# Editing a nanobody against a SnoaL-like domain-containing protein

Target, a SnoaL-like domain-containing protein: MSLYAKIKAAEDSRDVDAYLACLHDDFVFVRHQSGTEVTKAEWAPTVTAMMESSALEISKQRCLYENDDIMIEHQFMKFADGTSEAVLVVNHIKDGKIIRVETGATPIK

Starting nanobody, numbered sequentially along its chain: QVQLQESGGGLVQAGGSLRLSCAASGSTFSSFPEGWYRQAPGKQREFVAISHGDHPRYAGSVKGRFTISRDNAKNTVYLQMNSLEPEDTAVYYCNVFRNKDLYWGQGTQVTVSA

Folding the sequences together gives this model.
């Protein structure tokens, strides 16, 4: 099963433990505006809160490219206040796990 | 732009209480994950509390002593800290997740004396 397929299955079932198991121990989330890094320990509470809540809706999720080193996906996110974003996610892969995430999000009116 | 401003820090004796506030502009707390983290000197920033969709979560070290809450009319998140211990001494940061990024405030110092 591809890493994209594992992550999509975890997100679709809201299985936080399965999602976190796809993250490398040295995982970082890169903040796109500043280029600073958010550690797995800092990111995990945020993603757990989002996956356990029904306040967030993901749609039209697709894998644009995947190999052993990189996985790129695009999706739309709709938030509880009715706002939406188009989201491009670049996942760098090490040892079959995501070690680095870089993102861009564009607000949709 | 999302801007966050913490307040309410200070010096307190062990066993005491403080309430931290985090006021936001450019984001609505009720719609996005909001949280509190802290950083003691020489340590990495660690998770304290987070809330999304009125579902709070706490770090084990603060569970039962700290409470996260929100006032939507003031667009403000609170951290009520009771039974404070010297180990709670740190700079406390609020954050919100939006636009696939974590936005942080500047922090407020909490010092708990023995």
């Amino acid at each position: 099963m591809s890493l994209y397929a594992k992550i999509k299955a975890a997100e679709d079932s809201r299985d936080v433990d399965a999602y976190l198991a796809c993250l490398h121990d040295d995982f970082v989330f890169v903040r796109h505006q500043s280029g600073t890094e958010v550690t797995k320990a800092e990111w995990a509470p945020t993603v757990t809160a989002m996956m356990e809540s029904s306040a967030l809706e993901i749609s039209k999720q697709r894998c644009l490219y995947e190999n052993d080193d990189i996985m790129i996906e695009h999706q739309f996110m709709k938030f509880a206040d009715g706002t939406s974003e188009a989201v491009l996610v670049v996942n760098h892969i090490k040892d079959g796990k995501i070690i680095r995430v870089e993102t861009g999000a564009t607000p949709i009116k | 732009q999302v801007q966050l401003q913490e307040s309410g820090g200070g010096l307190v004796q062990a066993g005491g209480s403080l309430r931290l506030s985090c006021a936001a502009s450019g984001s609505t707390f009720s719609s996005f994950p909001e949280g509190w983290y802290r950083q003691a000197p020489g340590k990495q920033r660690e998770f304290v509390a987070i809330s999304h969709g009125d579902h709070p979560r706490y770090a084990g070290s603060v569970k039962g002593r700290f409470t996260i809450s929100r006032d939507n009319a003031k667009n403000t998140v609170y951290l009520q800290m009771n039974s404070l211990e010297p180990e709670d001494t740190a700079v406390y940061y609020c954050n919100v997740f939006r636009n696939k990024d974590l936005y942080w405030g500047q922090g407020t110092q909490v010092t708990v004396s023995a």

All structures and effects on binding described here come from computation, and none has been measured.

## Trial 1

Asp101Asn, in CDR3, is predicted to impair binding. Asparagine still lies against target Arg31 but cannot keep aspartate's salt bridge, and neighboring Leu102 loses its backbone hydrogen bond to that arginine. A new salt bridge from binder Arg98 to target Asp81 apparently does not compensate.

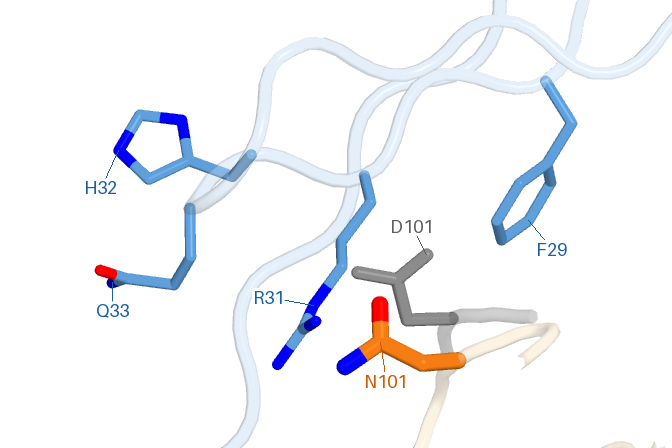
Asp101Asn near target Arg31, with the old side chain gray, the new one orange and target residues blue. Each close-up shows one of several predicted models, with close polar atoms joined by dashes; the text follows the consensus of the predictions, so the two can differ.

## Trial 2

Lys100Asn, in CDR3, is expected to enhance affinity and enters the parent sequence. Asparagine gives up target Met77 and Ala105 but keeps contact with Val87 and the backbone hydrogen bond to Thr103. This largely nonpolar patch may accommodate a short, neutral side chain more easily than a charged one.

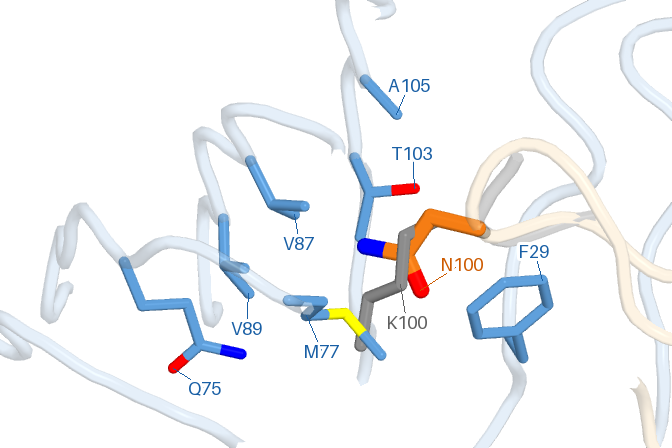
Lys100Asn among target Met77, Val87, Thr103 and Ala105.

## Trial 3

Thr28His/Ser31Tyr/Phe32Trp/Ile50Leu underperforms in silico. In CDR1, Tyr31 loses serine's hydrogen bond to the target Asp81 backbone, although Trp32 reaches that residue and His28 makes no lasting contact. In CDR2, Leu50 trades target Thr46 and Ala49 for Pro45. No single edit can be blamed.

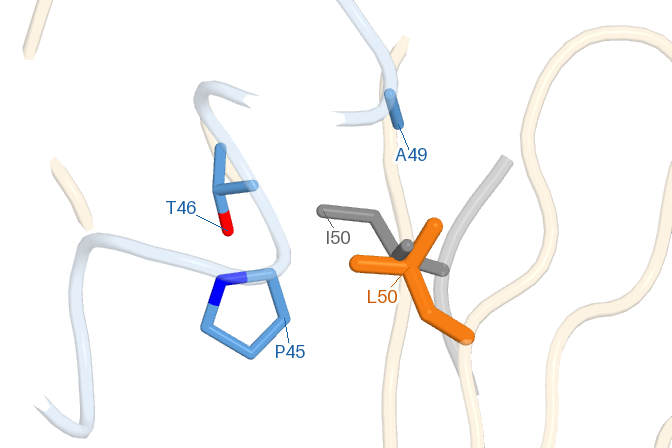
Ile50Leu beside target Pro45, Thr46 and Ala49.

## Trial 4

Leu102Phe is predicted to be tolerated, with no clear gain, so the parent keeps leucine. The larger CDR3 side chain retains target Val38 and Thr46 and also reaches the rings of Phe29 and Trp43. There is room for an aromatic here, but extra contact does not guarantee a better design.

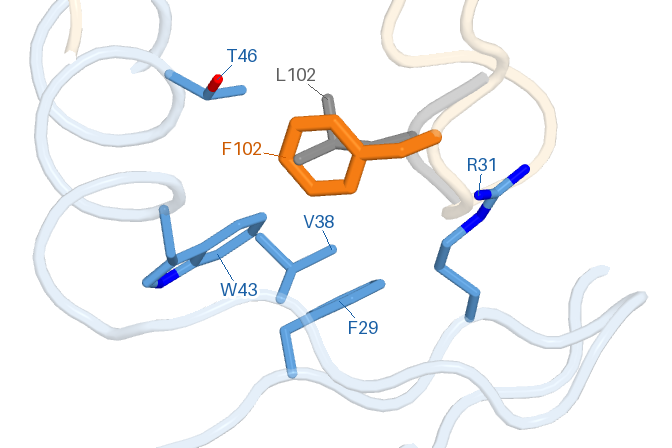
Leu102Phe with target Phe29, Arg31, Val38, Trp43 and Thr46.

## Trial 5

Ser31Tyr alone leaves predicted binding essentially unchanged and is not kept. Tyrosine rests against target Ala80 and Asp81 without serine's hydrogen bond. That bond seems dispensable, suggesting that the loss in trial 3 involved the other edits.

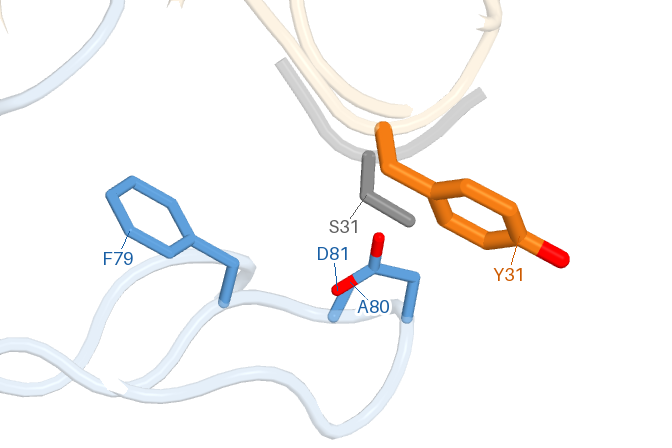
Ser31Tyr beside target Phe79, Ala80 and Asp81.

## Trial 6

Phe32Asp/Gly53Lys/Leu102Asn/Tyr103Gln is predicted to be severely damaging, and the binder can no longer be placed reliably. In the parent, Phe32 touches target Phe79, Leu102 meets Val38 and Thr46, and Tyr103 meets Gln33, while Gly53 only grazes the target. Making these side chains polar or charged plausibly sacrifices too much nonpolar packing.

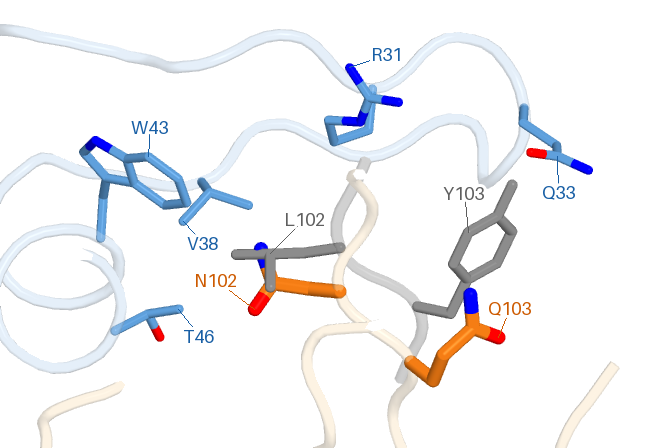
Leu102Asn and Tyr103Gln near target Gln33, Val38 and Thr46.

## Trial 7

Phe97Val/Asn99Val/Asn100Asp/Asp101Arg is expected to reduce affinity sharply, leaving no trustworthy model of the complex. These CDR3 edits shrink the residue covering target Trp43, Thr46 and Met50, add a charge where Asn100 touches target Val87, and reverse the charge beside target Arg31. Any of these could contribute.

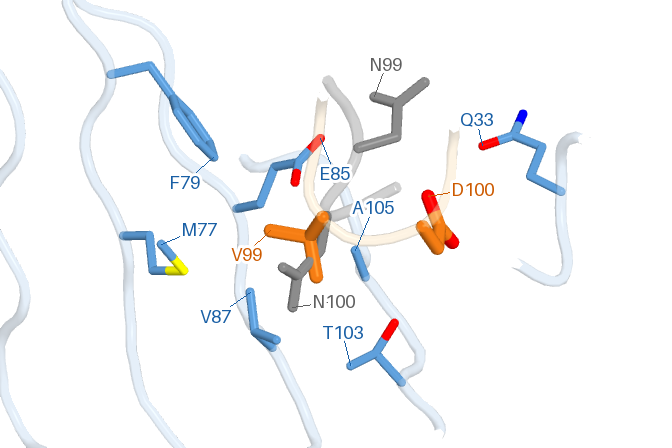
Asn100Asp and Asn99Val near target Phe79, Glu85, Val87 and Thr103.

## Trial 8

Thr28Ser makes no appreciable difference in silico, and the parent stands. Threonine only brushes target Asp81, and serine has no persistent partner, as befits a position at the edge of the interface.

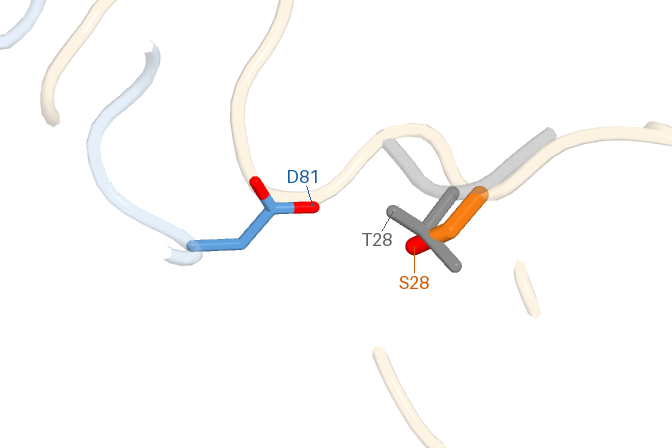
Thr28Ser near target Asp81.

## Trial 9

Ser31Tyr/Phe97Met/Asn99Trp/Tyr103Arg is predicted to impair binding greatly. Trp99 reaches into a hydrophobic cluster that includes target Tyr19, Trp43, Met77 and Phe79, but the binder shifts. Met97 lacks phenylalanine's contact with Trp43, Tyr31 moves off target Ala80 and Asp81, and Arg103 approaches the like charge of target Arg31. Burying one large side chain may not repay such disruption elsewhere.

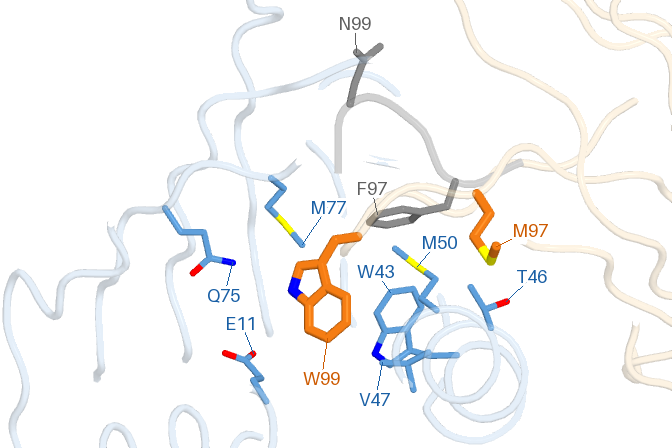
Asn99Trp and Phe97Met near target Trp43, Met50 and Met77, with the old binder laid onto the new pose.

## Trial 10

Ser31Lys/Phe32Asn/Gly53Leu/Leu102Phe is predicted to be highly advantageous and becomes the parent sequence. Lys31 stays against target Ala80 and Asp81, Asn32 exchanges contact with Phe79 for a hydrogen bond to Asp81, and Leu53 in CDR2 gains Ala80. Phe102 spreads across target Phe29, Thr36, Val38, Trp43 and Thr46, while binder Asn100 moves from Val87 to Phe79.

Leu102Phe was neutral alone, so the gain probably depends on the other edits, perhaps through a better grip on the target's Ala80–Asp81 loop.

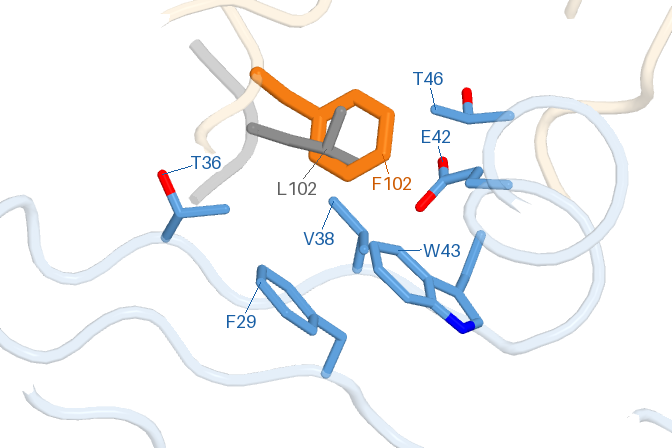
Leu102Phe with target Phe29, Thr36, Val38, Trp43 and Thr46.

## Trial 11

Asn32Gly/Ile50Val/Asp101Arg/Phe102Leu underperforms by a wide margin in silico. Gly32 lets go of target Asp81, Val50 trades Pro45 and Thr46 for Ala49, and Leu102 retains only Val38. Arg101 loses aspartate's hydrogen bonds to target Ser34 and Thr36 and brings a positive charge against Arg31. The cost cannot be divided among these changes.

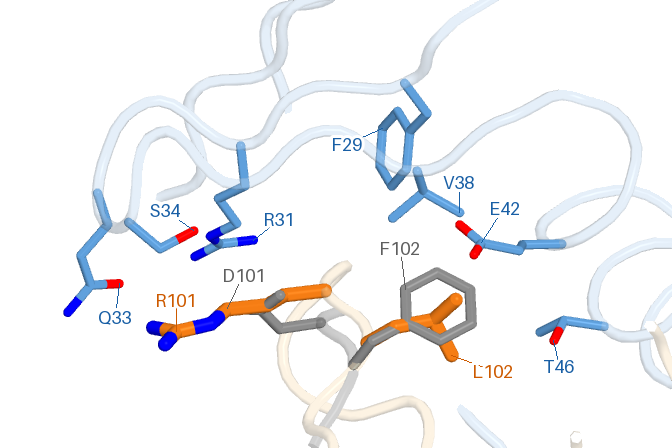
Phe102Leu and Asp101Arg near target Arg31, Ser34, Val38 and Thr46.

## Trial 12

Phe97Tyr is expected to reduce affinity. The ring still meets target Trp43, Thr46 and Met50, so lost contacts do not explain the result. One possibility is that the added hydroxyl is poorly accommodated in these largely hydrophobic surroundings.

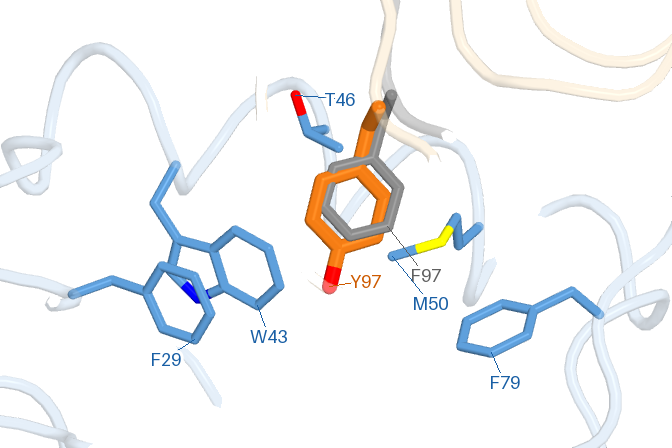
Phe97Tyr among target Phe29, Trp43, Thr46, Met50 and Phe79.

## Trial 13

His55Tyr, in CDR2, is predicted to be tolerated without benefit and is not carried forward. Neither side chain engages the target consistently, and nearby Arg57 merely adjusts its contacts along a target helix.

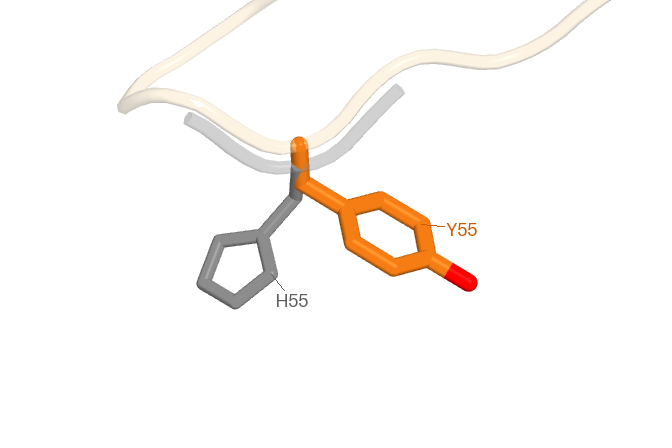
His55Tyr, with no target residue close enough to be drawn.

## Trial 14

Pro33Val/Leu53Asn/Arg57Gln/Phe102Pro is predicted to be very damaging. Pro102 keeps only target Val38, Gln57 replaces a salt bridge to Glu52 with a hydrogen bond, and Asn53 leaves Ala80 to bond with target Ser53. Val33 preserves proline's contacts with target Thr46 and Met50, but its neighbor Asn32 releases Asp81. All three CDRs thus give something up.

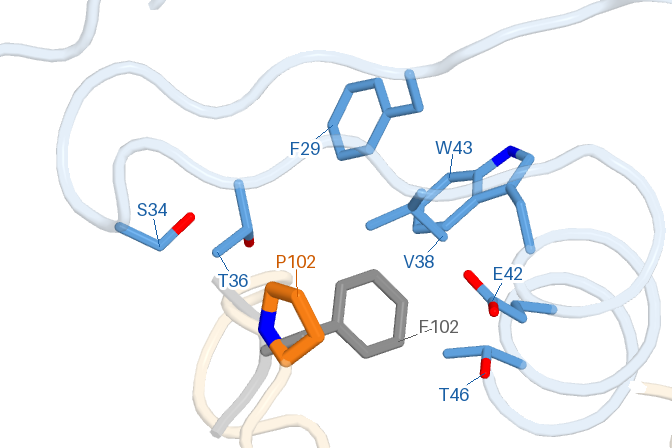
Phe102Pro with target Phe29, Thr36, Val38, Trp43 and Thr46.

## Trial 15

Pro33Val/His55Tyr/Arg57Lys/Arg98Lys underperforms the parent in silico. The lysines look suitable: Lys57 retains the salt bridge to target Glu52, and Lys98 forms one with Asp81. Tyr55 makes only glancing contact. However, Val33 and binder His52 both lose target Met50, and Asn32 again parts from Asp81.

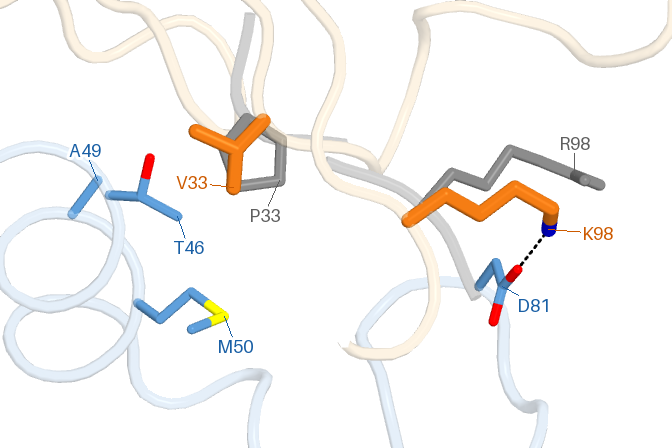
Pro33Val and Arg98Lys near target Thr46, Met50 and Asp81.

## Trial 16

Lys31Arg/Arg57Asn/Asp101Asn/Phe102Lys is expected to reduce affinity drastically, with no dependable binding arrangement. Position 31 stays positive, but the edits remove the charges facing target Glu52 and Arg31 and put lysine where a ring covered Phe29, Val38 and Trp43. These mismatches probably add up.

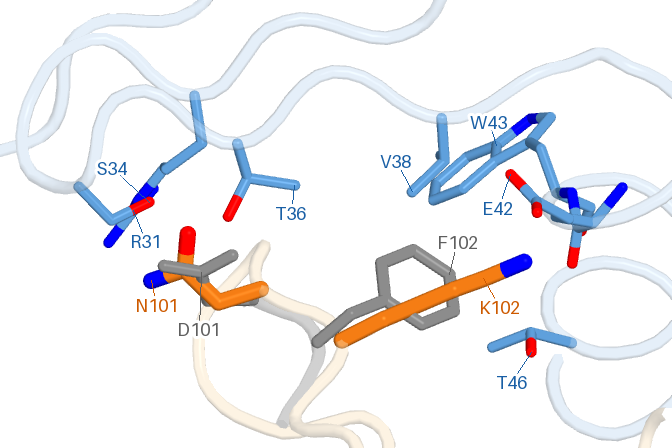
Phe102Lys and Asp101Asn near target Arg31, Val38 and Trp43, with the variant laid onto the earlier design's pose.

## Trial 17

Pro33Val on its own is predicted to impair binding severely. Valine still touches target Thr46 and Met50, yet Asn32 loses its hold on Asp81, as in both earlier variants carrying this edit. Proline's rigid backbone may shape CDR1 so that its neighbor can form that hydrogen bond. The milder loss in trial 15 suggests that the other edits there partly compensated.

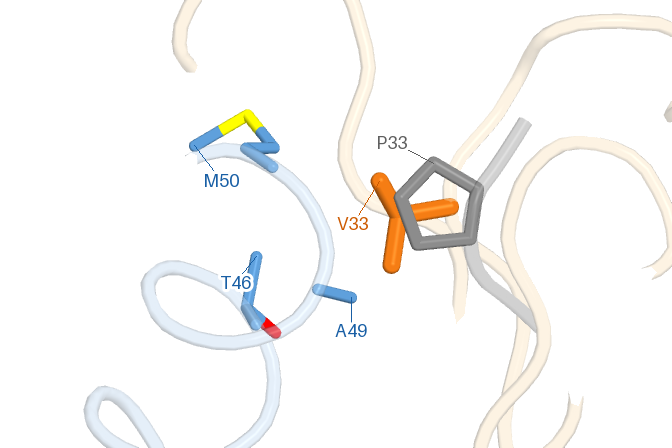
Pro33Val beside target Thr46, Ala49 and Met50.

## Trial 18

Asn99Asp/Asn100Arg/Asp101His/Phe102Arg is predicted to be profoundly damaging, and the complex cannot be modelled with confidence. In the parent, this CDR3 stretch hydrogen bonds to target Arg31, Ser34, Thr36 and Glu85 and covers the patch around Trp43. Removing the acid beside Arg31 and replacing the aromatic ring with a positive charge are likely contributors.

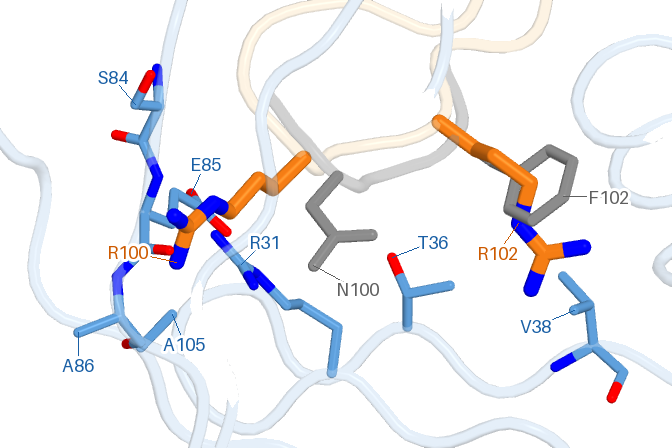
Phe102Arg and Asn100Arg near target Arg31, Val38 and Glu85, with the variant laid onto the earlier design's pose.

## What the predictions favor

The best design comes from trial 10 and carries Ser31Lys/Phe32Asn/Gly53Leu/Lys100Asn/Leu102Phe. It far outperforms the starting nanobody in silico, with a confidently predicted interface.

Final sequence: QVQLQESGGGLVQAGGSLRLSCAASGSTFSKNPEGWYRQAPGKQREFVAISHLDHPRYAGSVKGRFTISRDNAKNTVYLQMNSLEPEDTAVYYCNVFRNNDFYWGQGTQVTVSA

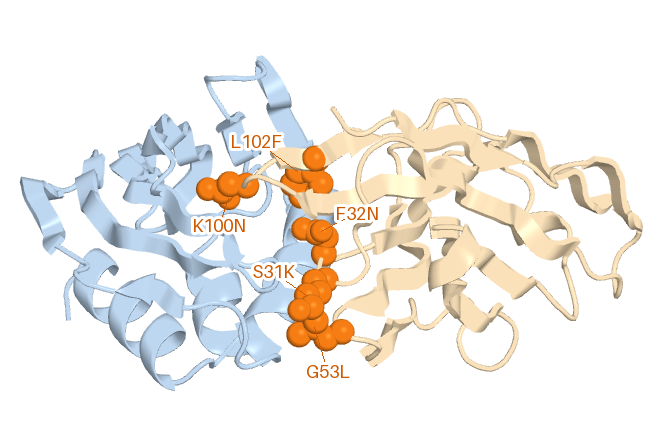
The final complex, with the target pale blue, the binder pale orange and side chains that differ from the start as orange spheres.

The predictions favor nonpolar side chains over target Trp43, Thr46 and Met50. Binder position 97 does better with phenylalanine than tyrosine, and position 33 with proline than valine, probably because proline also positions CDR1. Position 102 takes phenylalanine in the best design, although leucine did about as well in an earlier parent.

Around this core, they favor aspartate at binder position 101, beside target Arg31, Ser34 and Thr36, and neutral asparagine over lysine at 100. Binder Lys31, Asn32 and Leu53 hold the target's Ala80–Asp81 loop, though they were introduced only as a group. The best design also keeps binder Arg57 paired with target Glu52, Ile50 against Pro45 and Thr46, and framework Tyr37 and Arg45 with Glu42; these were never tested singly.

The peripheral binder positions 28 and 55 offer little in the variants tried. The edits to avoid are those that remove Pro33 or the charge at 101, or add a hydroxyl at 97. On the less direct evidence of combined edits, the predictions also disfavor polar or charged side chains at 102, a bulky one at 99, and positive charge next to target Arg31.